# Side-chain swaps at an antibody interface with UPF0102 protein KDB15_02725

The binder covers a surface of the bacterial UPF0102 protein KDB15_02725 where a loop runs into a strand, flanked by one face of a helix and a short turn. The binder is an antibody Fv, and numbering is sequential along each chain shown. All structures and outcomes here are computed, so every effect on binding is a prediction.

Target sequence: MSVDPARSIRPVPRERPDSGGAHLALGRHGEDLAAAWYLERGYELIARNWRCPAGELDLVLRTGSTVVFCEVKTRTSERFGSPFEAVDRRRQGRLRSAALEFLRCETAGARSLRFDVAGVIGSAVEVRQDAF

Starting heavy and light chains: VH: QVQLVQSGAEVKKPGASVKVSCKASGYTFDNNSINWVRQAPGQGLEWMGWILPDTGSTDYAQKVQGRVTMTADTSTSTAYMDLRSLRSDDTAVYYCARLLDLYSPTKEAVWGQGTTVTVSS VL: DIVMTQTPLSLSVTPGQPASISCKSSQSVVDSYGKTLLYWYLQKPGQPPQLLIYEVSKRYSGVPDRFSGSGSGTDFTLKISRVEAEDVGIYYCMQDSQSKSTFGQGTKVEIK

In the starting model, heavy Asn31 and Ser33 form backbone hydrogen bonds with target Leu113 and Arg111, respectively. Target Arg111 also rests against heavy Trp50 and forms a salt bridge with light Asp96. Each step alters the best design so far and is compared with it.

## The heavy-chain loops along the target strand

The first step combines heavy Asp101 to Thr with heavy Tyr103 to Ala, and the variant is predicted to bind far less strongly. In CDR-H3, heavy Asp101 hydrogen-bonds to target Ser112, while heavy Tyr103 covers the turn at target Thr63 and Gly64. Without the carboxylate and the ring, the binder cannot be placed reliably. Either loss could be responsible, and neither swap is kept.

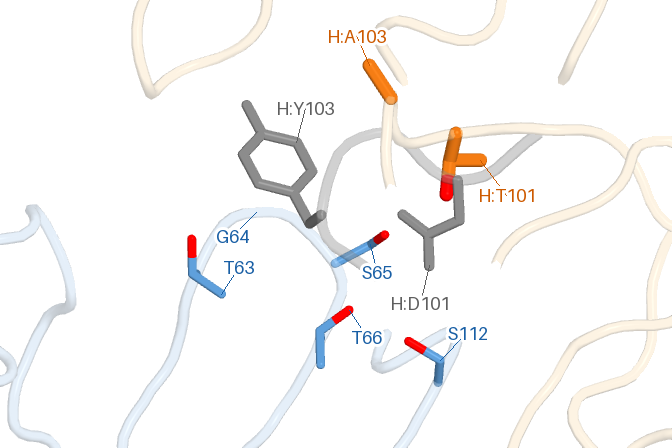
Heavy Asp101 to Thr and Tyr103 to Ala, overlaid on the earlier pose near target Thr63, Gly64 and Ser112, with old side chains gray, new ones orange and target residues blue. Here and below, any dashes link polar atoms that lie close in one sampled model; the text goes by what most predictions agree on, which may be fewer bonds.

Next comes heavy Leu52 to Ile, and against the best design so far its modelled binding is far weaker. This CDR-H2 leucine lies along the target from Ala110 to Leu113, whereas the variant has no dependable binding geometry. Isoleucine is just as large but branches closer to the backbone, suggesting that shape matters here as well as hydrophobicity. Leucine stays.

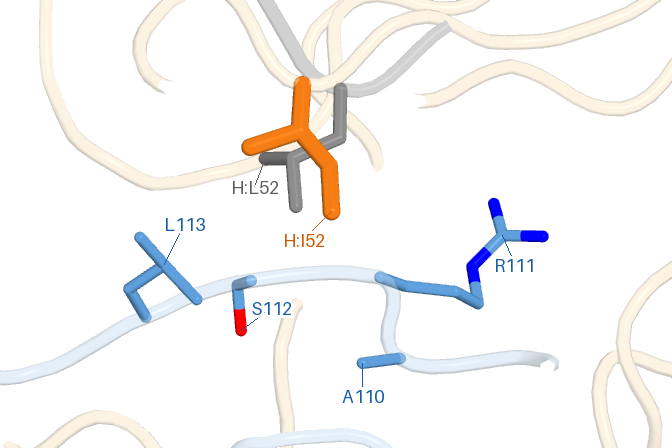
Heavy Leu52 to Ile beside target Ala110, Arg111, Ser112 and Leu113.

The following step examines heavy Asp30 to Asn, which leaves predicted binding essentially unaffected. Neither residue holds a lasting contact with the target from this CDR-H1 position, so removing the charge plausibly matters little. The starting design remains the best so far.

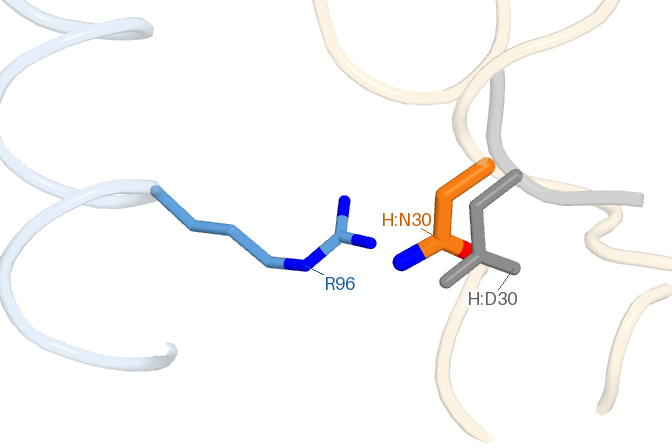
Heavy Asp30 to Asn, shown with target Arg96.

## The target turn and the region around target Asp130

For heavy Ser104 to Asn together with light Tyr33 to Arg, the computed result is poorer binding. In CDR-L1, the tyrosine hydrogen-bonds to target Glu44 and leans on Thr63 and Gly64, while arginine touches and hydrogen-bonds to Thr63 alone. Heavy Asn104 reaches target Arg114, which the serine does not steadily contact. Heavy Pro105 loses that arginine, and heavy Thr106 gains a hydrogen bond to target Asp130. The effects of the two swaps cannot be separated, and both are dropped.

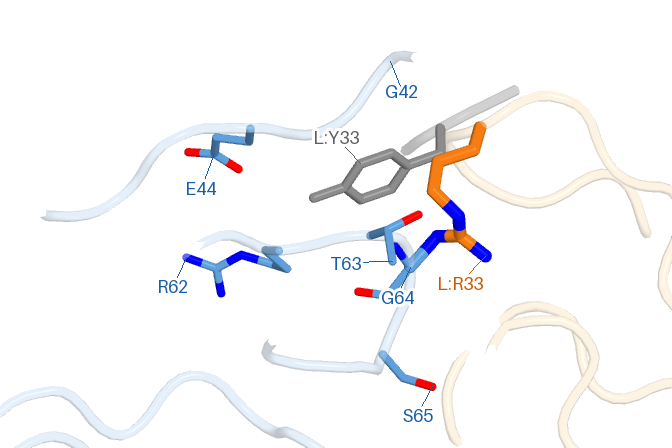
Light Tyr33 to Arg near target Glu44, Arg62, Thr63 and Gly64.

Heavy Asn32 to Tyr is expected to make the antibody a tighter binder. The CDR-H1 asparagine only grazes target Arg111, but the longer tyrosine reaches target Asp130 with a hydrogen bond. Heavy Asn31 also gains a hydrogen bond to the backbone of target Phe132, while light Ser99 loses its backbone bond to target Arg111. The benefit could come from the new bonds or from the ring itself. This swap is carried forward.

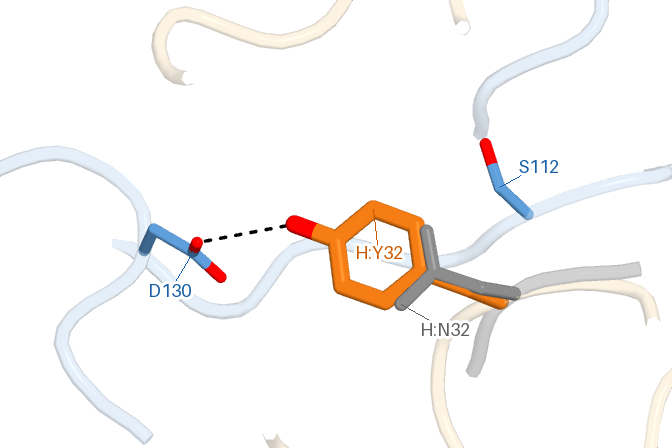
Heavy Asn32 to Tyr with target Ser112 and Asp130.

The heavy Tyr32 to Phe variant is predicted to bind about as strongly. Removing the hydroxyl eliminates the bond to target Asp130, leaving only faint contact with target Arg111, Ser112 and Asp130. That bond therefore seems dispensable, and the aromatic ring is the likelier source of the earlier gain. The best design so far retains tyrosine.

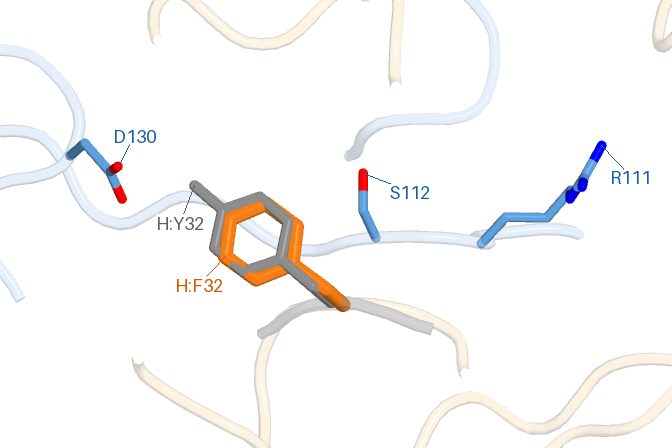
Heavy Tyr32 to Phe with target Arg111, Ser112 and Asp130.

With light Tyr33 to Ala, modelled binding is tighter than in the best design so far. The tyrosine bonds to target Glu44 and lies against Arg62, Thr63 and Gly64, whereas alanine merely brushes the turn. CDR-H3 contacts also shift: heavy Tyr103 gains a backbone hydrogen bond to target Arg114, and heavy Pro105 moves from target Arg114 to Asp130. Heavy Leu52 loses contact with target Ser112, and heavy Asp101 loses a bond to target Thr66. A small residue may let the neighboring loop settle more favorably, although the contacts alone do not establish this. Alanine is carried forward.

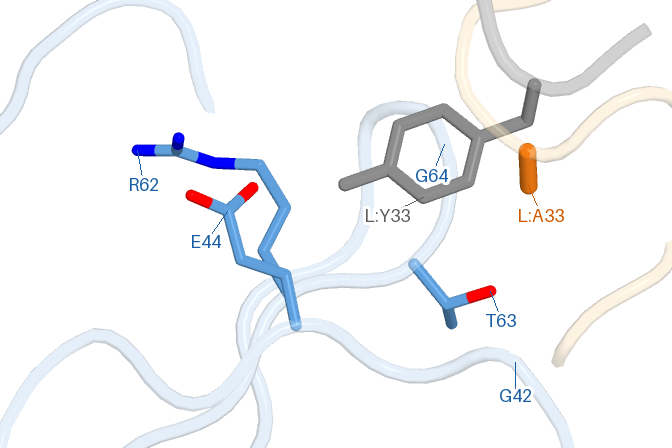
Light Tyr33 to Ala near target Glu44, Arg62, Thr63 and Gly64.

## The target segment from Ala110 to Arg114

Here heavy Leu52 to Glu is examined, and predicted binding is greatly diminished. Leucine sits against target Ala110, Arg111 and Leu113, but the glutamate variant finds no reliable placement. Burying a carboxylate on this largely nonpolar patch is probably costly, even with an arginine nearby. Together with the isoleucine result, this points to a need for both leucine's shape and its hydrophobicity. The swap is dropped.

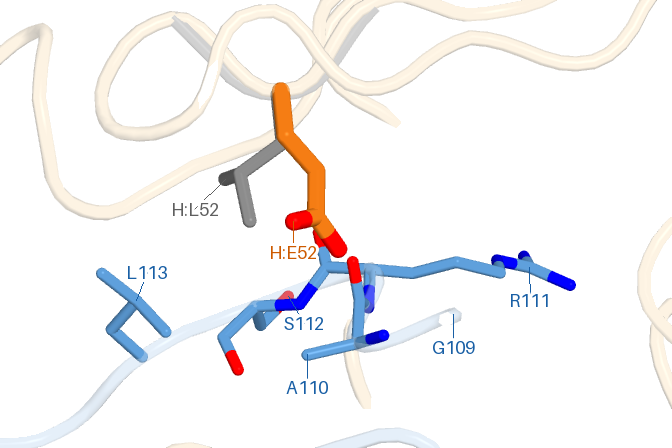
Heavy Leu52 to Glu, overlaid on the earlier pose along target Gly109 to Leu113.

Pairing heavy Leu52 to Glu with light Ala33 to Asn gives far poorer computed binding. The pair replaces the same well-seated leucine and an alanine that skims target Thr63 and Gly64, and the resulting complex is too uncertain to interpret. Glutamate alone already produces a large predicted loss, so the asparagine's effect is unknown. Neither is kept.

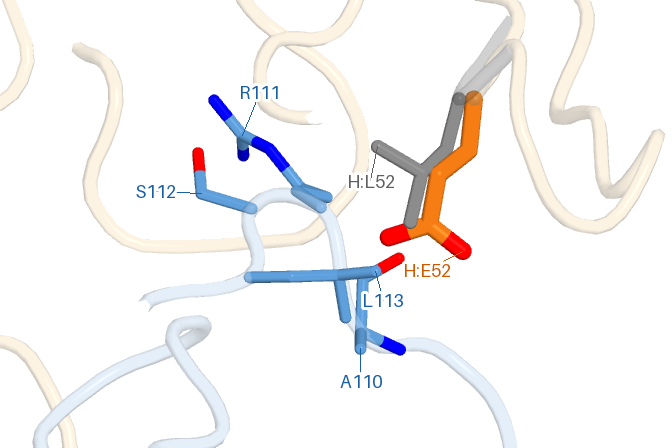
Heavy Leu52 to Glu in the paired variant, overlaid on the earlier pose along target Ala110 to Leu113.

Heavy Ser104 to Leu is expected to make a much looser binder. Serine makes only slight contact with target Asp130. Leucine instead rests on target Arg114, and heavy Asp101 regains its bond to target Thr66. These added contacts do not explain the loss. Extra bulk may disturb CDR-H3, which would also fit the earlier paired variant with asparagine here. Serine stays.

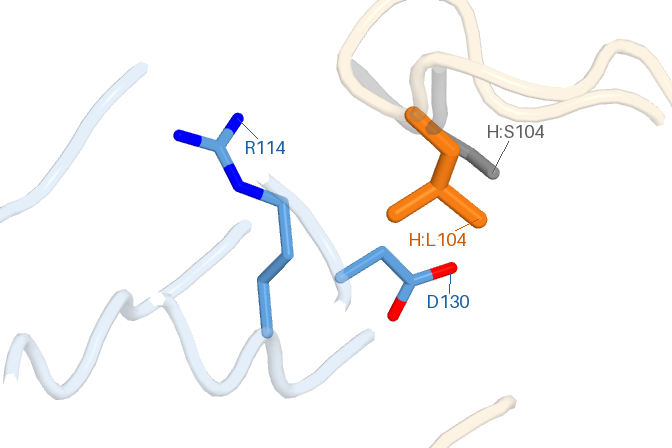
Heavy Ser104 to Leu with target Arg114 and Asp130.

The light Ser99 to Glu variant is predicted to bind far less strongly. This CDR-L3 serine sits at the fringe of target Arg111. Although glutamate could in principle pair with arginine, the variant yields no trustworthy arrangement of the complex. There may be too little room for a longer, charged side chain, and the swap is set aside.

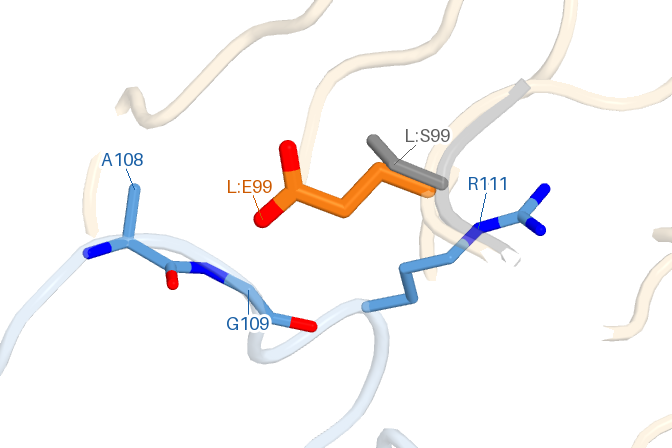
Light Ser99 to Glu near target Ala108, Gly109 and Arg111.

The light Asp96 to Asn variant and the best design so far have about the same modelled affinity. The CDR-L3 salt bridge to target Arg111 gives way to hydrogen bonds from the asparagine's side chain and backbone. A negative charge thus appears unnecessary here, but with no gain, aspartate stays.

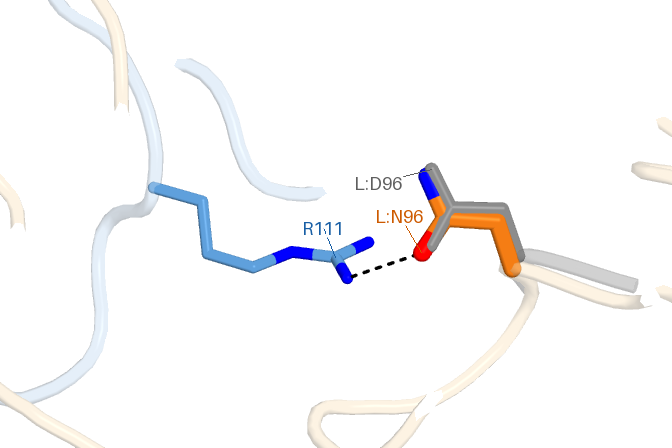
Light Asp96 to Asn beside target Arg111.

The next step tests heavy Tyr32 to Gln, which diminishes predicted binding. Glutamine lacks the bond to target Asp130 and only grazes Arg111, Ser112 and Leu113. Heavy Asn31 trades its hydrogen bonds with target Arg96 and Phe132 for a bond to the Leu113 backbone. Heavy Asp54 loses its salt bridge with target Arg96 while meeting Leu100, and heavy Leu52 regains target Ser112. Since phenylalanine is tolerated without a hydroxyl, the missing ring is the likelier cause, perhaps because it steadies the surrounding loops. Tyrosine is retained.

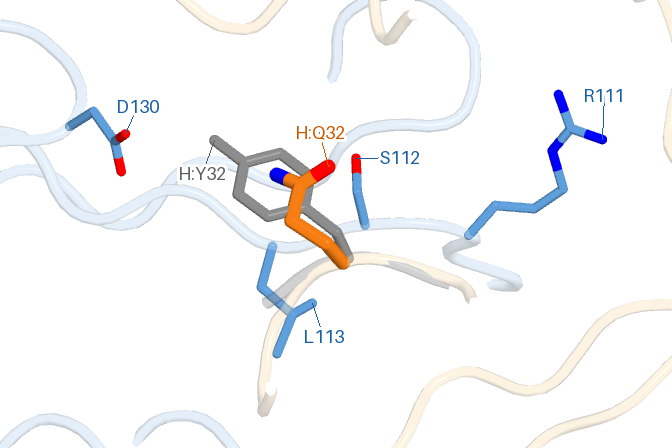
Heavy Tyr32 to Gln with target Arg111, Ser112, Leu113 and Asp130.

For light Asp96 to Gly, the computed result is essentially unchanged binding. The salt bridge disappears with the side chain, but the glycine backbone hydrogen-bonds to target Arg111. As with asparagine, this suggests that backbone contact suffices at this position. The best design so far keeps aspartate.

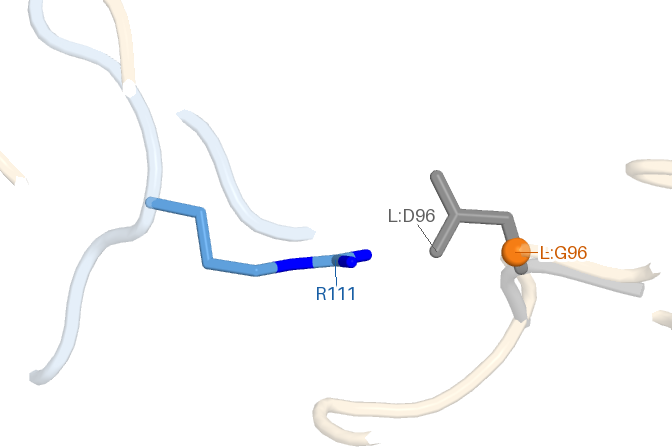
Light Asp96 to Gly beside target Arg111.

Heavy Trp50 to Glu with light Ser32 to Asn is expected to make a far looser binder. The CDR-H2 tryptophan supports target Arg111, while the CDR-L1 serine scarcely reaches target Gly64. The variant's position on the target is unresolved. Aromatic faces suit arginine, making the lost indole a plausible cause, but neither swap is tested alone. Both are dropped.

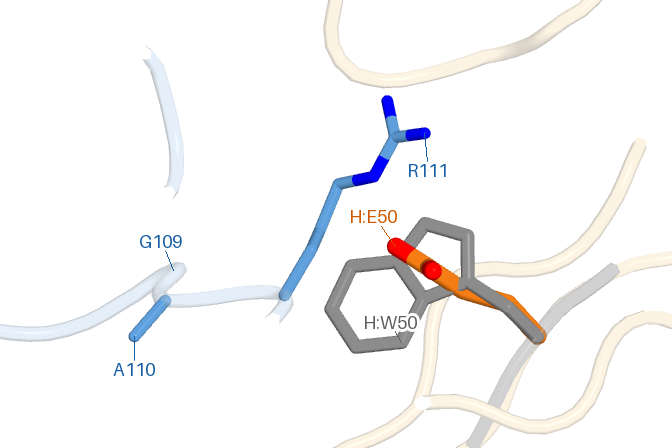
Heavy Trp50 to Glu, overlaid on the earlier pose near target Gly109, Ala110 and Arg111.

## The target helix and adjoining strand

The variant combining heavy Tyr32 to Phe with heavy Asp54 to Phe is predicted to bind more strongly. In CDR-H2, heavy Asp54 forms a salt bridge with target Arg96 and touches Leu113. Phenylalanine gives up the bridge, keeps target Leu113 and spreads across the target helix at Arg96, Ala99, Leu100 and Leu103.

Heavy Phe32 loses the bond to target Asp130 and lightly brushes Arg111 and Ser112. Heavy Tyr103 gains contact with target Thr66, light Ala33 settles against target Thr63, and heavy Asn31 loses its bond to target Phe132. Because heavy Tyr32 to Phe alone is about neutral in an earlier background, the gain probably comes from heavy Phe54 covering the hydrophobic helix face. Both swaps are kept.

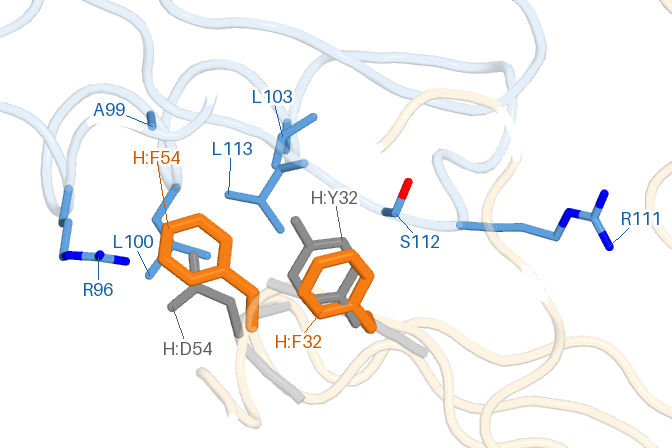
Heavy Asp54 to Phe and Tyr32 to Phe with target Arg96, Ala99, Leu100, Leu103 and Arg111 to Leu113.

## The whole interface

The best design overall differs from the start by heavy Asn32 to Phe, heavy Asp54 to Phe and light Tyr33 to Ala. Its predicted binding is far stronger than that of the starting design, and its interface is modelled with confidence.

Final heavy and light chains: VH: QVQLVQSGAEVKKPGASVKVSCKASGYTFDNFSINWVRQAPGQGLEWMGWILPFTGSTDYAQKVQGRVTMTADTSTSTAYMDLRSLRSDDTAVYYCARLLDLYSPTKEAVWGQGTTVTVSS VL: DIVMTQTPLSLSVTPGQPASISCKSSQSVVDSAGKTLLYWYLQKPGQPPQLLIYEVSKRYSGVPDRFSGSGSGTDFTLKISRVEAEDVGIYYCMQDSQSKSTFGQGTKVEIK

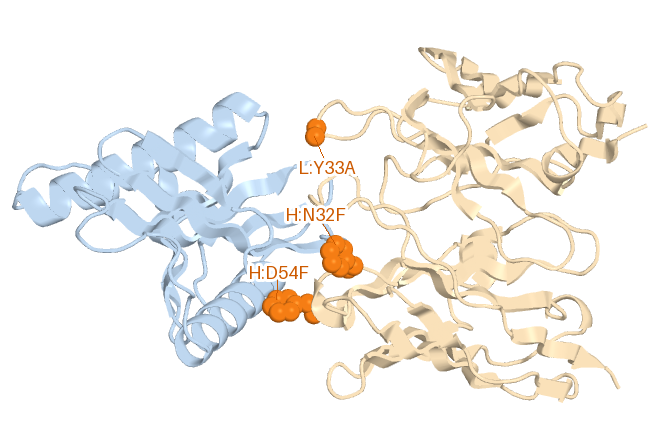
The final complex, with the target pale blue, the binder pale orange and side chains that differ from the start as orange spheres.

The predictions favor a binder centered on the target segment from Ala110 to Arg114. Heavy Asn31 and Ser33 pair with its backbone, heavy Trp50 offers target Arg111 an aromatic face, and heavy Leu52 supplies a closely fitting nonpolar side chain. Heavy Asp101 adds hydrogen bonds to target Thr66 and Ser112, and heavy Tyr103 covers the turn.

Around this core, the models favor an aromatic ring at heavy position 32, a small residue at light position 33 and, probably, a large hydrophobic residue at heavy position 54 facing the helix. Negative charge appears optional at heavy position 30 and light position 96.

The predictions argue against isoleucine or glutamate at heavy position 52, bulk at heavy position 104 and glutamate at light position 99. On the less direct evidence of paired swaps, they also discourage replacing heavy Trp50, or heavy Asp101 and Tyr103 together. Despite the arginines on this surface, well-fitted aromatic and nonpolar side chains are expected to serve better than added acidic ones.